The target is a GCN5-related N-acetyltransferase, from a family of enzymes that transfer acetyl groups from acetyl-CoA.

Target sequence: MEKRIEIRRATENDIAPIAAIGRQTFEETFSDTNTEEDMRKYISENFTEEKIAKEISGSESIFLIALHDGTAAAYMKLNTGSAQTEKQGDALEIQRLYVAASKKGMGIGRRMIASAEEIARVRGLCRIWLGVWEHNEPALAFYKKCGFRVFSSHDFVLGTDRQTDMLMEKNI

The starting design is a 66-residue minibinder with two helices: MLLNAREARAVAKYKKEYKALKELKEEALKNASDEEKKEIEKEFDERFRALFKAMTKEAGFDSYFN

Predicted structure:
Amino acid sequence: MEKRIEIRRATENDIAPIAAIGRQTFEETFSDTNTEEDMRKYISENFTEEKIAKEISGSESIFLIALHDGTAAAYMKLNTGSAQTEKQGDALEIQRLYVAASKKGMGIGRRMIASAEEIARVRGLCRIWLGVWEHNEPALAFYKKCGFRVFSSHDFVLGTDRQTDMLMEKNI
Amino acid sequence: MLLNAREARAVAKYKKEYKALKELKEEALKNASDEEKKEIEKEFDERFRALFKAMTKEAGFDSYFN
Repeated sequence: MEKRIEIRRATENDIAPIAAIGRQTFEETFSDTNTEEDMRKYISENFTEEKIAKEISGSESIFLIALHDGTAAAYMKLNTGSAQTEKQGDALEIQRLYVAASKKGMGIGRRMIASAEEIARVRGLCRIWLGVWEHNEPALAFYKKCGFRVFSSHDFVLGTDRQTDMLMEKNI
Repeated sequence: MLLNAREARAVAKYKKEYKALKELKEEALKNASDEEKKEIEKEFDERFRALFKAMTKEAGFDSYFN
């Protein structure tokens, strides 16, 4: 029997699964470094569902959850209006897109982008935008394949290092 | 894993700073007495926690942490 991917707006019942995906993303982010022990200790002492619960129950952002055969596989946080992290007018920002490691390679991320495009269309928003760090080559490649293009950038100077965030958009 | 720009940049900075801090700790322990080692471990534990906490704020990861 073919497995199904369902994407829908998250509710309060999805707080725990969404928080778990966030926690897993943290663990994956540090799994290839010598920092893993310190990360796990910090998570065990400080992790909470309370703040993510407030974000999900609030009206300022749109949360989507992807389910694979009823199991939470990914989530996405979308912002409009004043909730956007930068002034981008009548646009939809993708602030978070996390796919559980065991669910990668199934096209879930691409499906989540398509759902965000539909939300933008229904709301009469003219484009979707997001930021990608210049050295995050996998993310740059992924969003380019999804039809996003760089339209601007921001430089950050940290001591002698210059860092650039690429701003990418897709017109609706 | 598709970290946004703020997250990815903050994490990369943290990993670099963590490596540097780890090397400082190893140097401090090099000729330390057993008593000095306890104090060094305590000092560096606090510094590592502060470094990670600063990264979570810089990245905007506070949605998951107290």

The site combines a helical face, carrying target F26, F30, M39 and Y42, with strands carrying R96, Y98, W133, F156 and D165. All structures and binding changes here come from computational modelling, with nothing measured. Each round makes one edit to the binder and compares it with the baseline, the best design so far.

Where R9F is made in round 1, predicted affinity slips. Binder R9, on the first helix, lies against target W133, F156 and Q163 and forms a salt bridge with D165. Phenylalanine keeps the packing and reaches target L158 and D161, but cannot pair with the acid. The pose also shifts, breaking hydrogen bonds from binder residues 3 to 5.

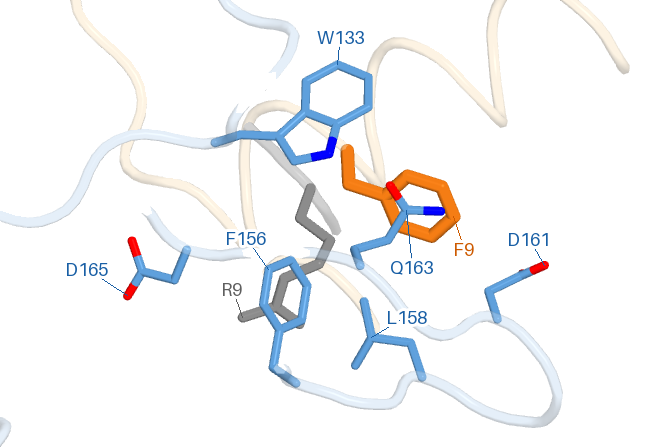
R9F near target W133, F156 and D165, with the old side chain gray, the new one orange and target residues blue. In every panel, a dashed line is a polar contact in that particular model; the discussion ignores those that don't recur across predictions.

Here's what F52P does in round 2: it leaves modelled affinity about unchanged. This second-helix position gives up target F30 but keeps M39 and Y42. Proline usually strains a helix, so I'd be cautious about generalizing from this tolerance.

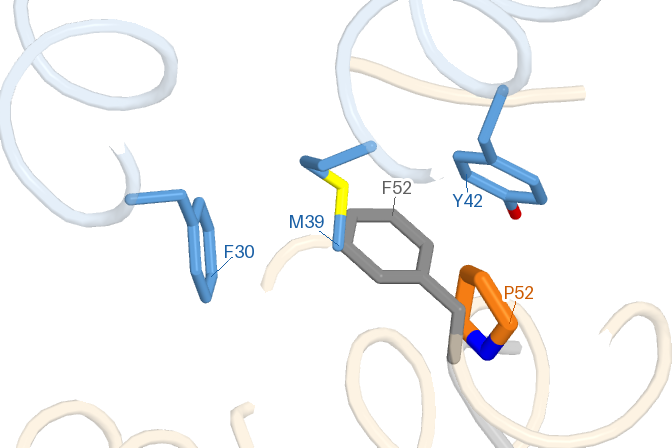
F52P with target F30, M39 and Y42.

According to the prediction, round 3's L2V variant binds much like the baseline. In the binder's N-terminal loop, valine trades leucine's contacts with target L97 and F142 for Y143, while retaining A139. Either hydrophobic side chain seems adequate.

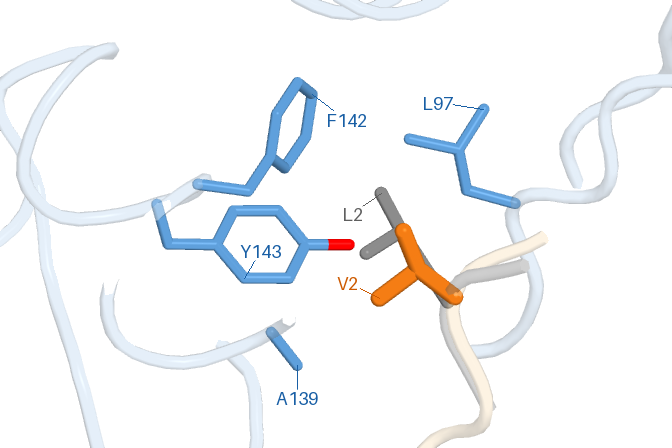
L2V with target L97, A139, F142 and Y143.

With A5G in round 4, computed affinity is preserved. Removing this first-helix methyl group loses packing against target G131, V132, W133 and D165, though the backbone hydrogen bond to G131 survives. The methyl apparently contributes little.

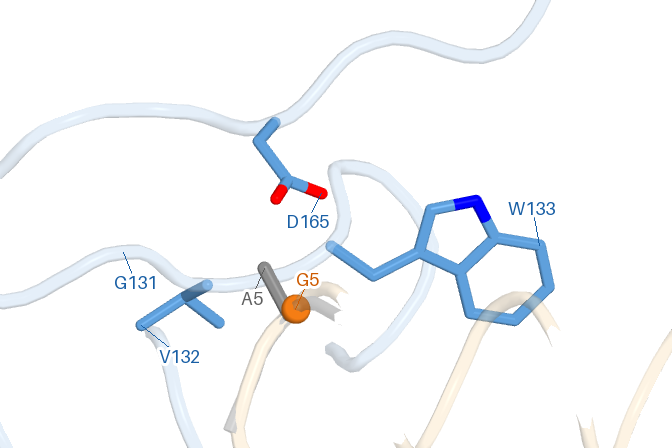
A5G with target G131, V132, W133 and D165.

Round 5 tries A8F, which keeps expected affinity level. Binder A8 rests on target W133, and the ring adds a contact with N136. There seems to be room for bulk here, but no reward for it.

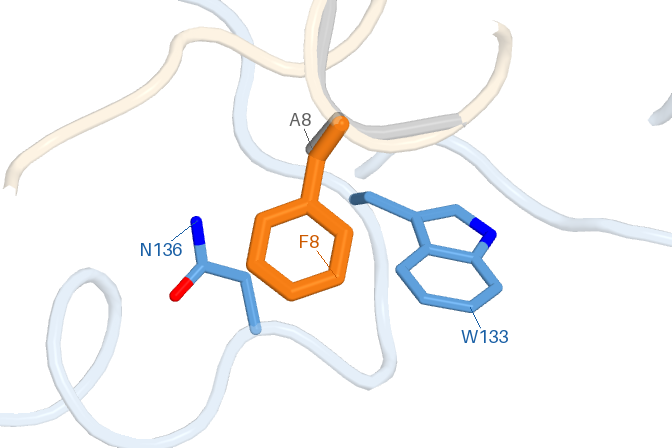
A8F with target W133 and N136.

Round 6's F61M variant is predicted to bind better and becomes the baseline. Both side chains, in the binder's C-terminal loop, touch target F26, so the direct contact doesn't explain the gain. Elsewhere, binder E7 gains a salt bridge with target R96, and binder L3 and F52 reach target T29 and I43, while binder S63 loses hydrogen bonds. Flexible methionine may let its surroundings settle differently.

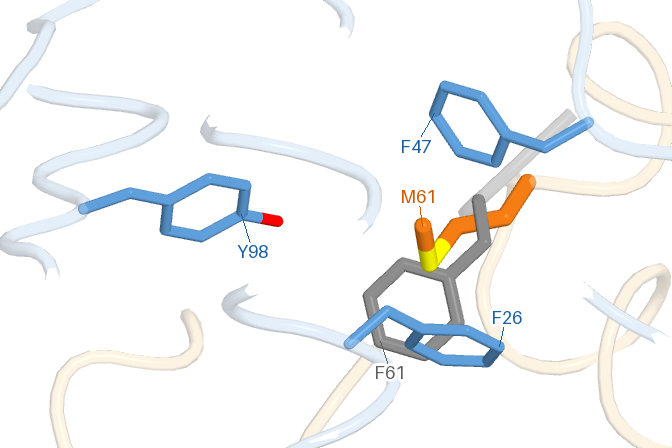
F61M with target F26, F47 and Y98.

When L3M goes in for round 7, predicted affinity holds. In the N-terminal loop, methionine keeps leucine's contact with target T29 and drops Y98. Binder L2 gains a backbone hydrogen bond to target L97, which may compensate.

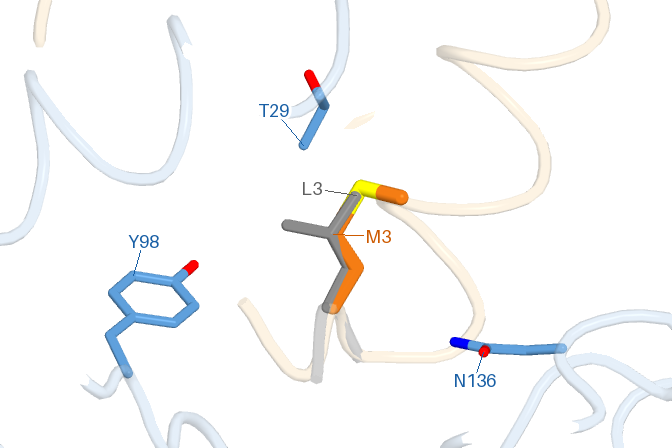
L3M with target T29, Y98 and N136.

In round 8, S63I leaves computed affinity about where it was. This C-terminal loop position moves from touching target K51 to packing against R96, while binder E7 loses its salt bridge to that arginine. The baseline still carries only F61M.

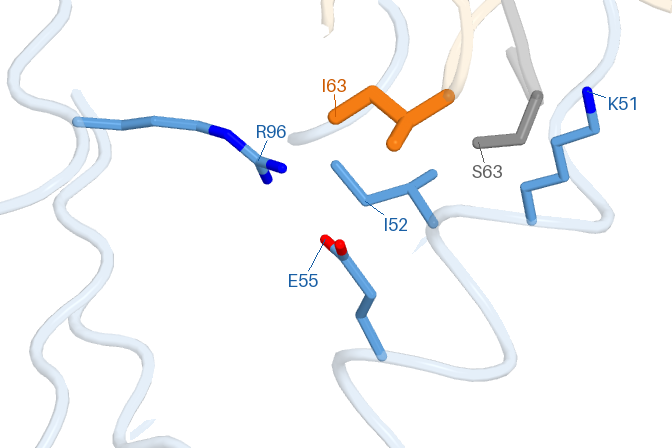
S63I with target K51, I52, E55 and R96.

The prediction for round 9 has F65P binding worse than the baseline. Near the binder's C-terminus, F65 nestles among target F26, I43, N46 and F47. Proline only grazes target K51 and E55, and the pose shifts. Losing a ring from that largely hydrophobic patch is the likely cost, though proline also restricts the backbone.

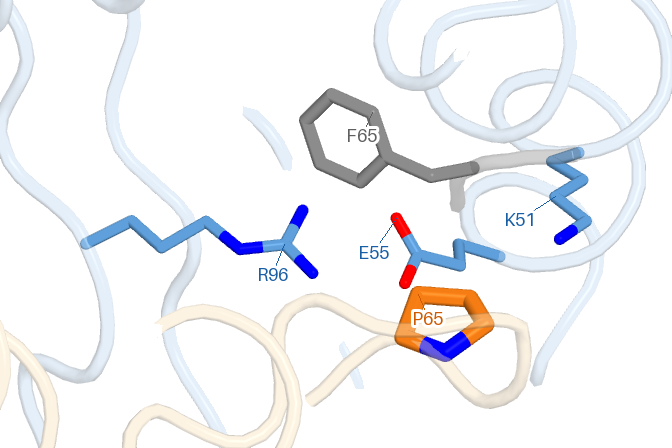
F65P with target K51, E55 and R96, the old binder laid onto the new pose.

Once R9A is made in round 10, modelled affinity drops. Alanine still touches target W133, F156 and Q163, but the D165 salt bridge goes, as does binder N4's hydrogen bond to target Q95. A large and a small nonpolar replacement have both lost that charge pair, which suggests it matters.

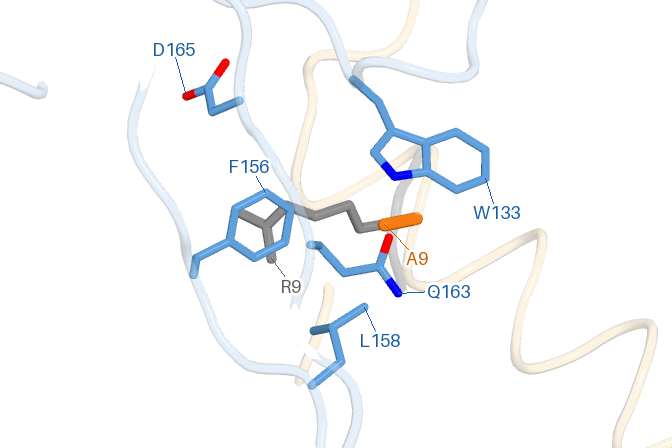
R9A with target W133, F156, Q163 and D165.

Round 11 brings A5P, and predicted affinity stays put. Proline keeps alanine's packing against target G131, V132, W133 and D165. It probably fits because this is the start of the helix, where proline is readily accommodated.

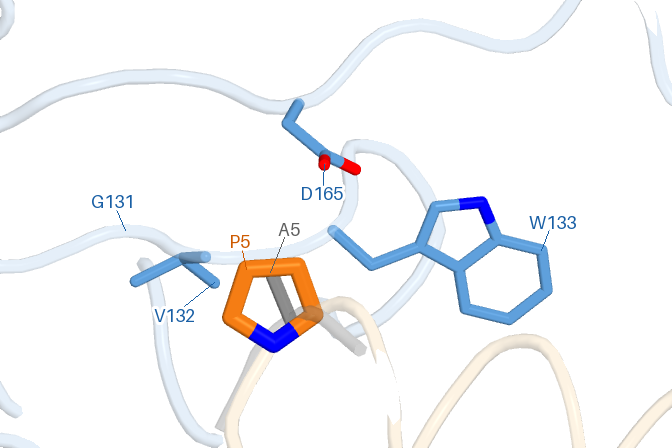
A5P with target G131, V132, W133 and D165.

Round 12's Y18M variant is expected to bind better, so the baseline becomes F61M+Y18M. On the first helix, tyrosine was touching target T35, whereas methionine reaches F30 and M39, contacts that binder Y14 gives up. A flexible, nonpolar chain plausibly suits those greasy partners. Binder K22 also gains contacts with target N34 and D38, and binder F44 with D38.

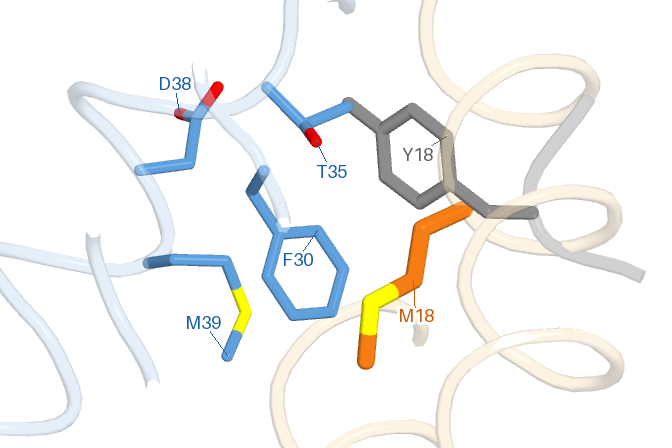
Y18M with target F30, T35, D38 and M39.

With L3M on this baseline in round 13, predicted affinity falls sharply. Methionine again keeps target T29 and loses Y98, but this time there is also a backbone hydrogen bond to target N136 to lose. Farther away, binder M18 leaves target F30, and binder K22 and F44 leave D38. The edit was neutral earlier, so its cost seems to depend on the surrounding interface.

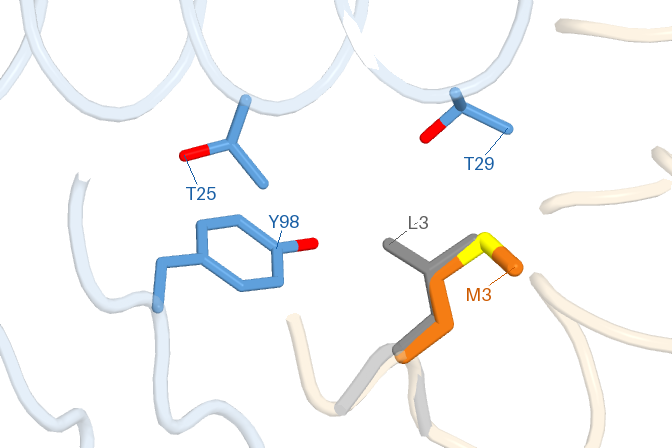
L3M with target T25, T29 and Y98.

Here's round 14: F52L makes no real difference to modelled affinity. Leucine loses target I43 and keeps M39 and Y42, the same pair proline kept. An aromatic ring appears to be optional here.

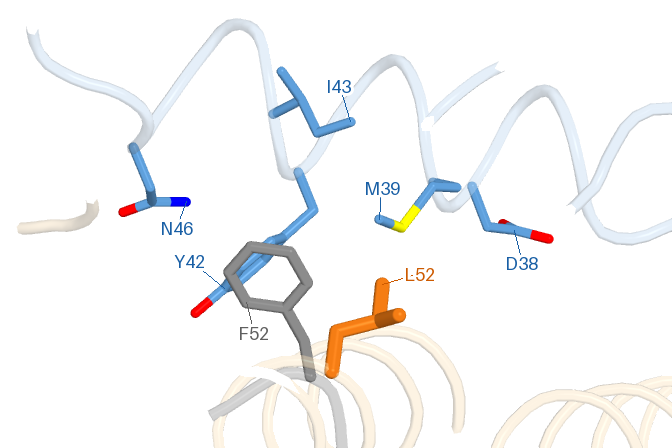
F52L with target M39, Y42 and I43.

By the prediction, round 15's K19T variant binds about as well as the baseline. Both side chains on the first helix merely brush target T33, N34 and T35, so there is probably little at stake.

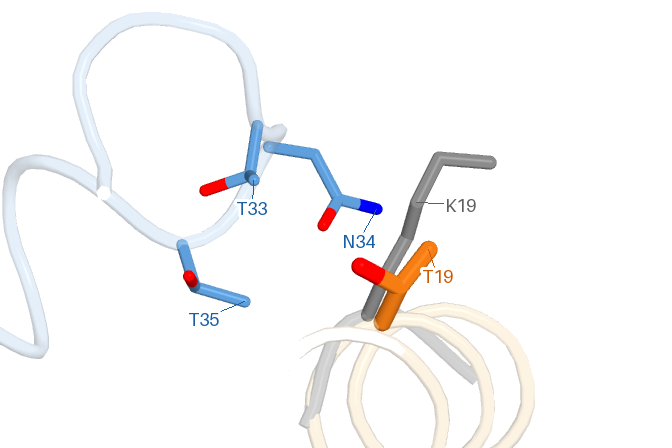
K19T with target T33, N34 and T35.

Where R49I is made in round 16, computed affinity declines. Binder R49, on the second helix, packs against target Y42 and pairs with E45, despite sitting near positively charged K41. Isoleucine retains only the Y42 contact. The salt bridge seems worth more than relief from that repulsion, although binder L3 also loses contacts.

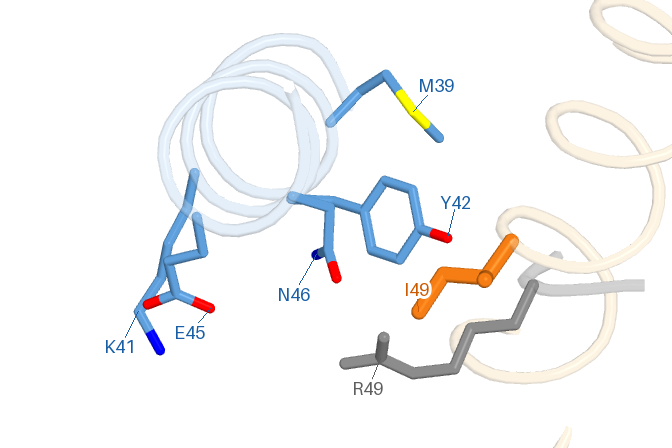
R49I with target K41, Y42 and E45.

Round 17 makes Y64A, which lowers predicted affinity a great deal. In this baseline's C-terminal loop, Y64 packs against target F47, K51, I52, E55 and R96. It also hydrogen-bonds to the last two and, through its backbone, to target T48. Alanine hardly reaches the surface, suggesting that tyrosine anchors the loop by combining a broad ring with a polar tip.

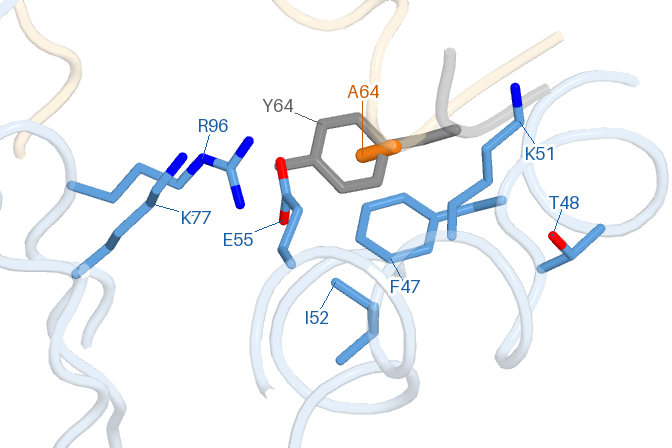
Y64A with target F47, T48, K51, I52, E55 and R96.

In round 18, the S63I variant is predicted to bind better and is carried forward. As before, isoleucine swaps target K51 for R96, whose long side chain offers some nonpolar surface. That swap was neutral before Y18M, so it cannot explain the gain alone. Adjustments elsewhere may help: binder A5 regains its backbone hydrogen bond to target G131, and binder E7 packs against target Y98 while losing its salt bridge with R96.

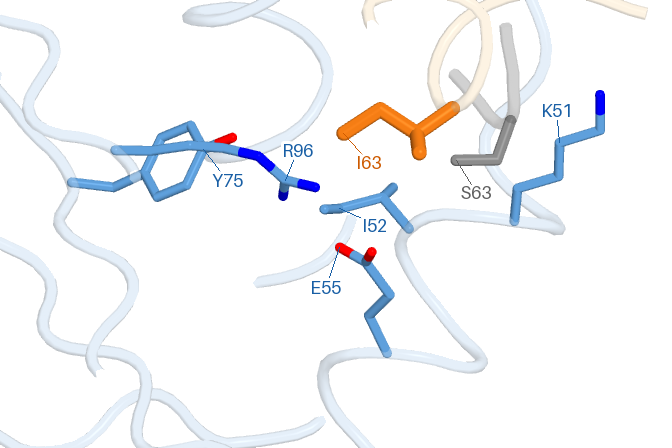
S63I with target K51, Y75 and R96, the old binder laid onto the new pose.

With M61R in round 19, modelled affinity plunges. Methionine by now only skims target F26, whereas arginine packs against F26 and Y98 and hydrogen-bonds to T25 and the backbone of G22. Those added contacts don't explain the loss. One possibility is the cost of burying a charge among aromatic rings without an acidic partner.

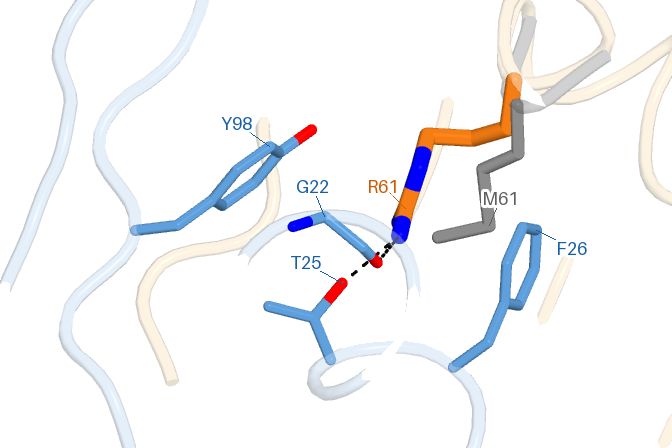
M61R with target G22, T25, F26 and Y98.

The best design overall is F61M+Y18M+S63I, predicted to bind far better than the start, with a confidently modelled interface: MLLNAREARAVAKYKKEMKALKELKEEALKNASDEEKKEIEKEFDERFRALFKAMTKEAGMDIYFN

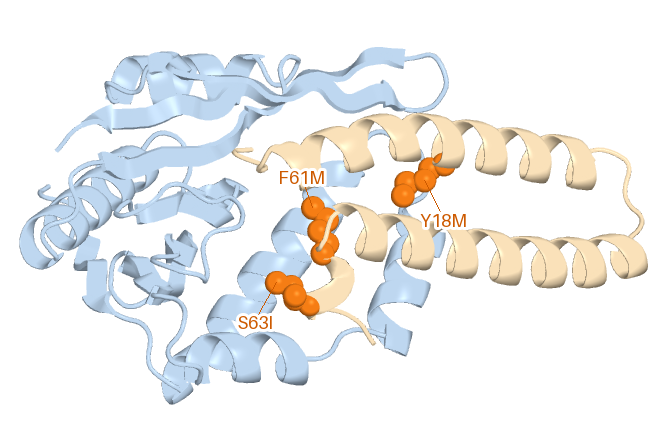
The final complex, with the target pale blue, the binder pale orange and the side chains that differ from the start as orange spheres.

For this target, the predictions favor large aromatic residues at binder positions 64 and 65. In the final model, Y64 sits against target A19, G22 and F47 and hydrogen-bonds to Y75, while F65 covers target F26, Y42, I43 and F47. They also favor arginine at binder positions 9 and 49, paired with target D165 and E45. Methionine is preferred at 18, beside target F30, and at 61. With both in place, isoleucine is preferred at 63, against target R96, and leucine is the safer choice at 3.

Binder positions 2, 5, 8, 19 and 52 tolerate the replacements tried, without predicted gain. The things to avoid are stripping the two terminal aromatics, trading either salt-bridging arginine for a nonpolar residue, and putting arginine at 61. Recheck neutral edits whenever the baseline changes, since the same edit can later be predicted to help or to hurt.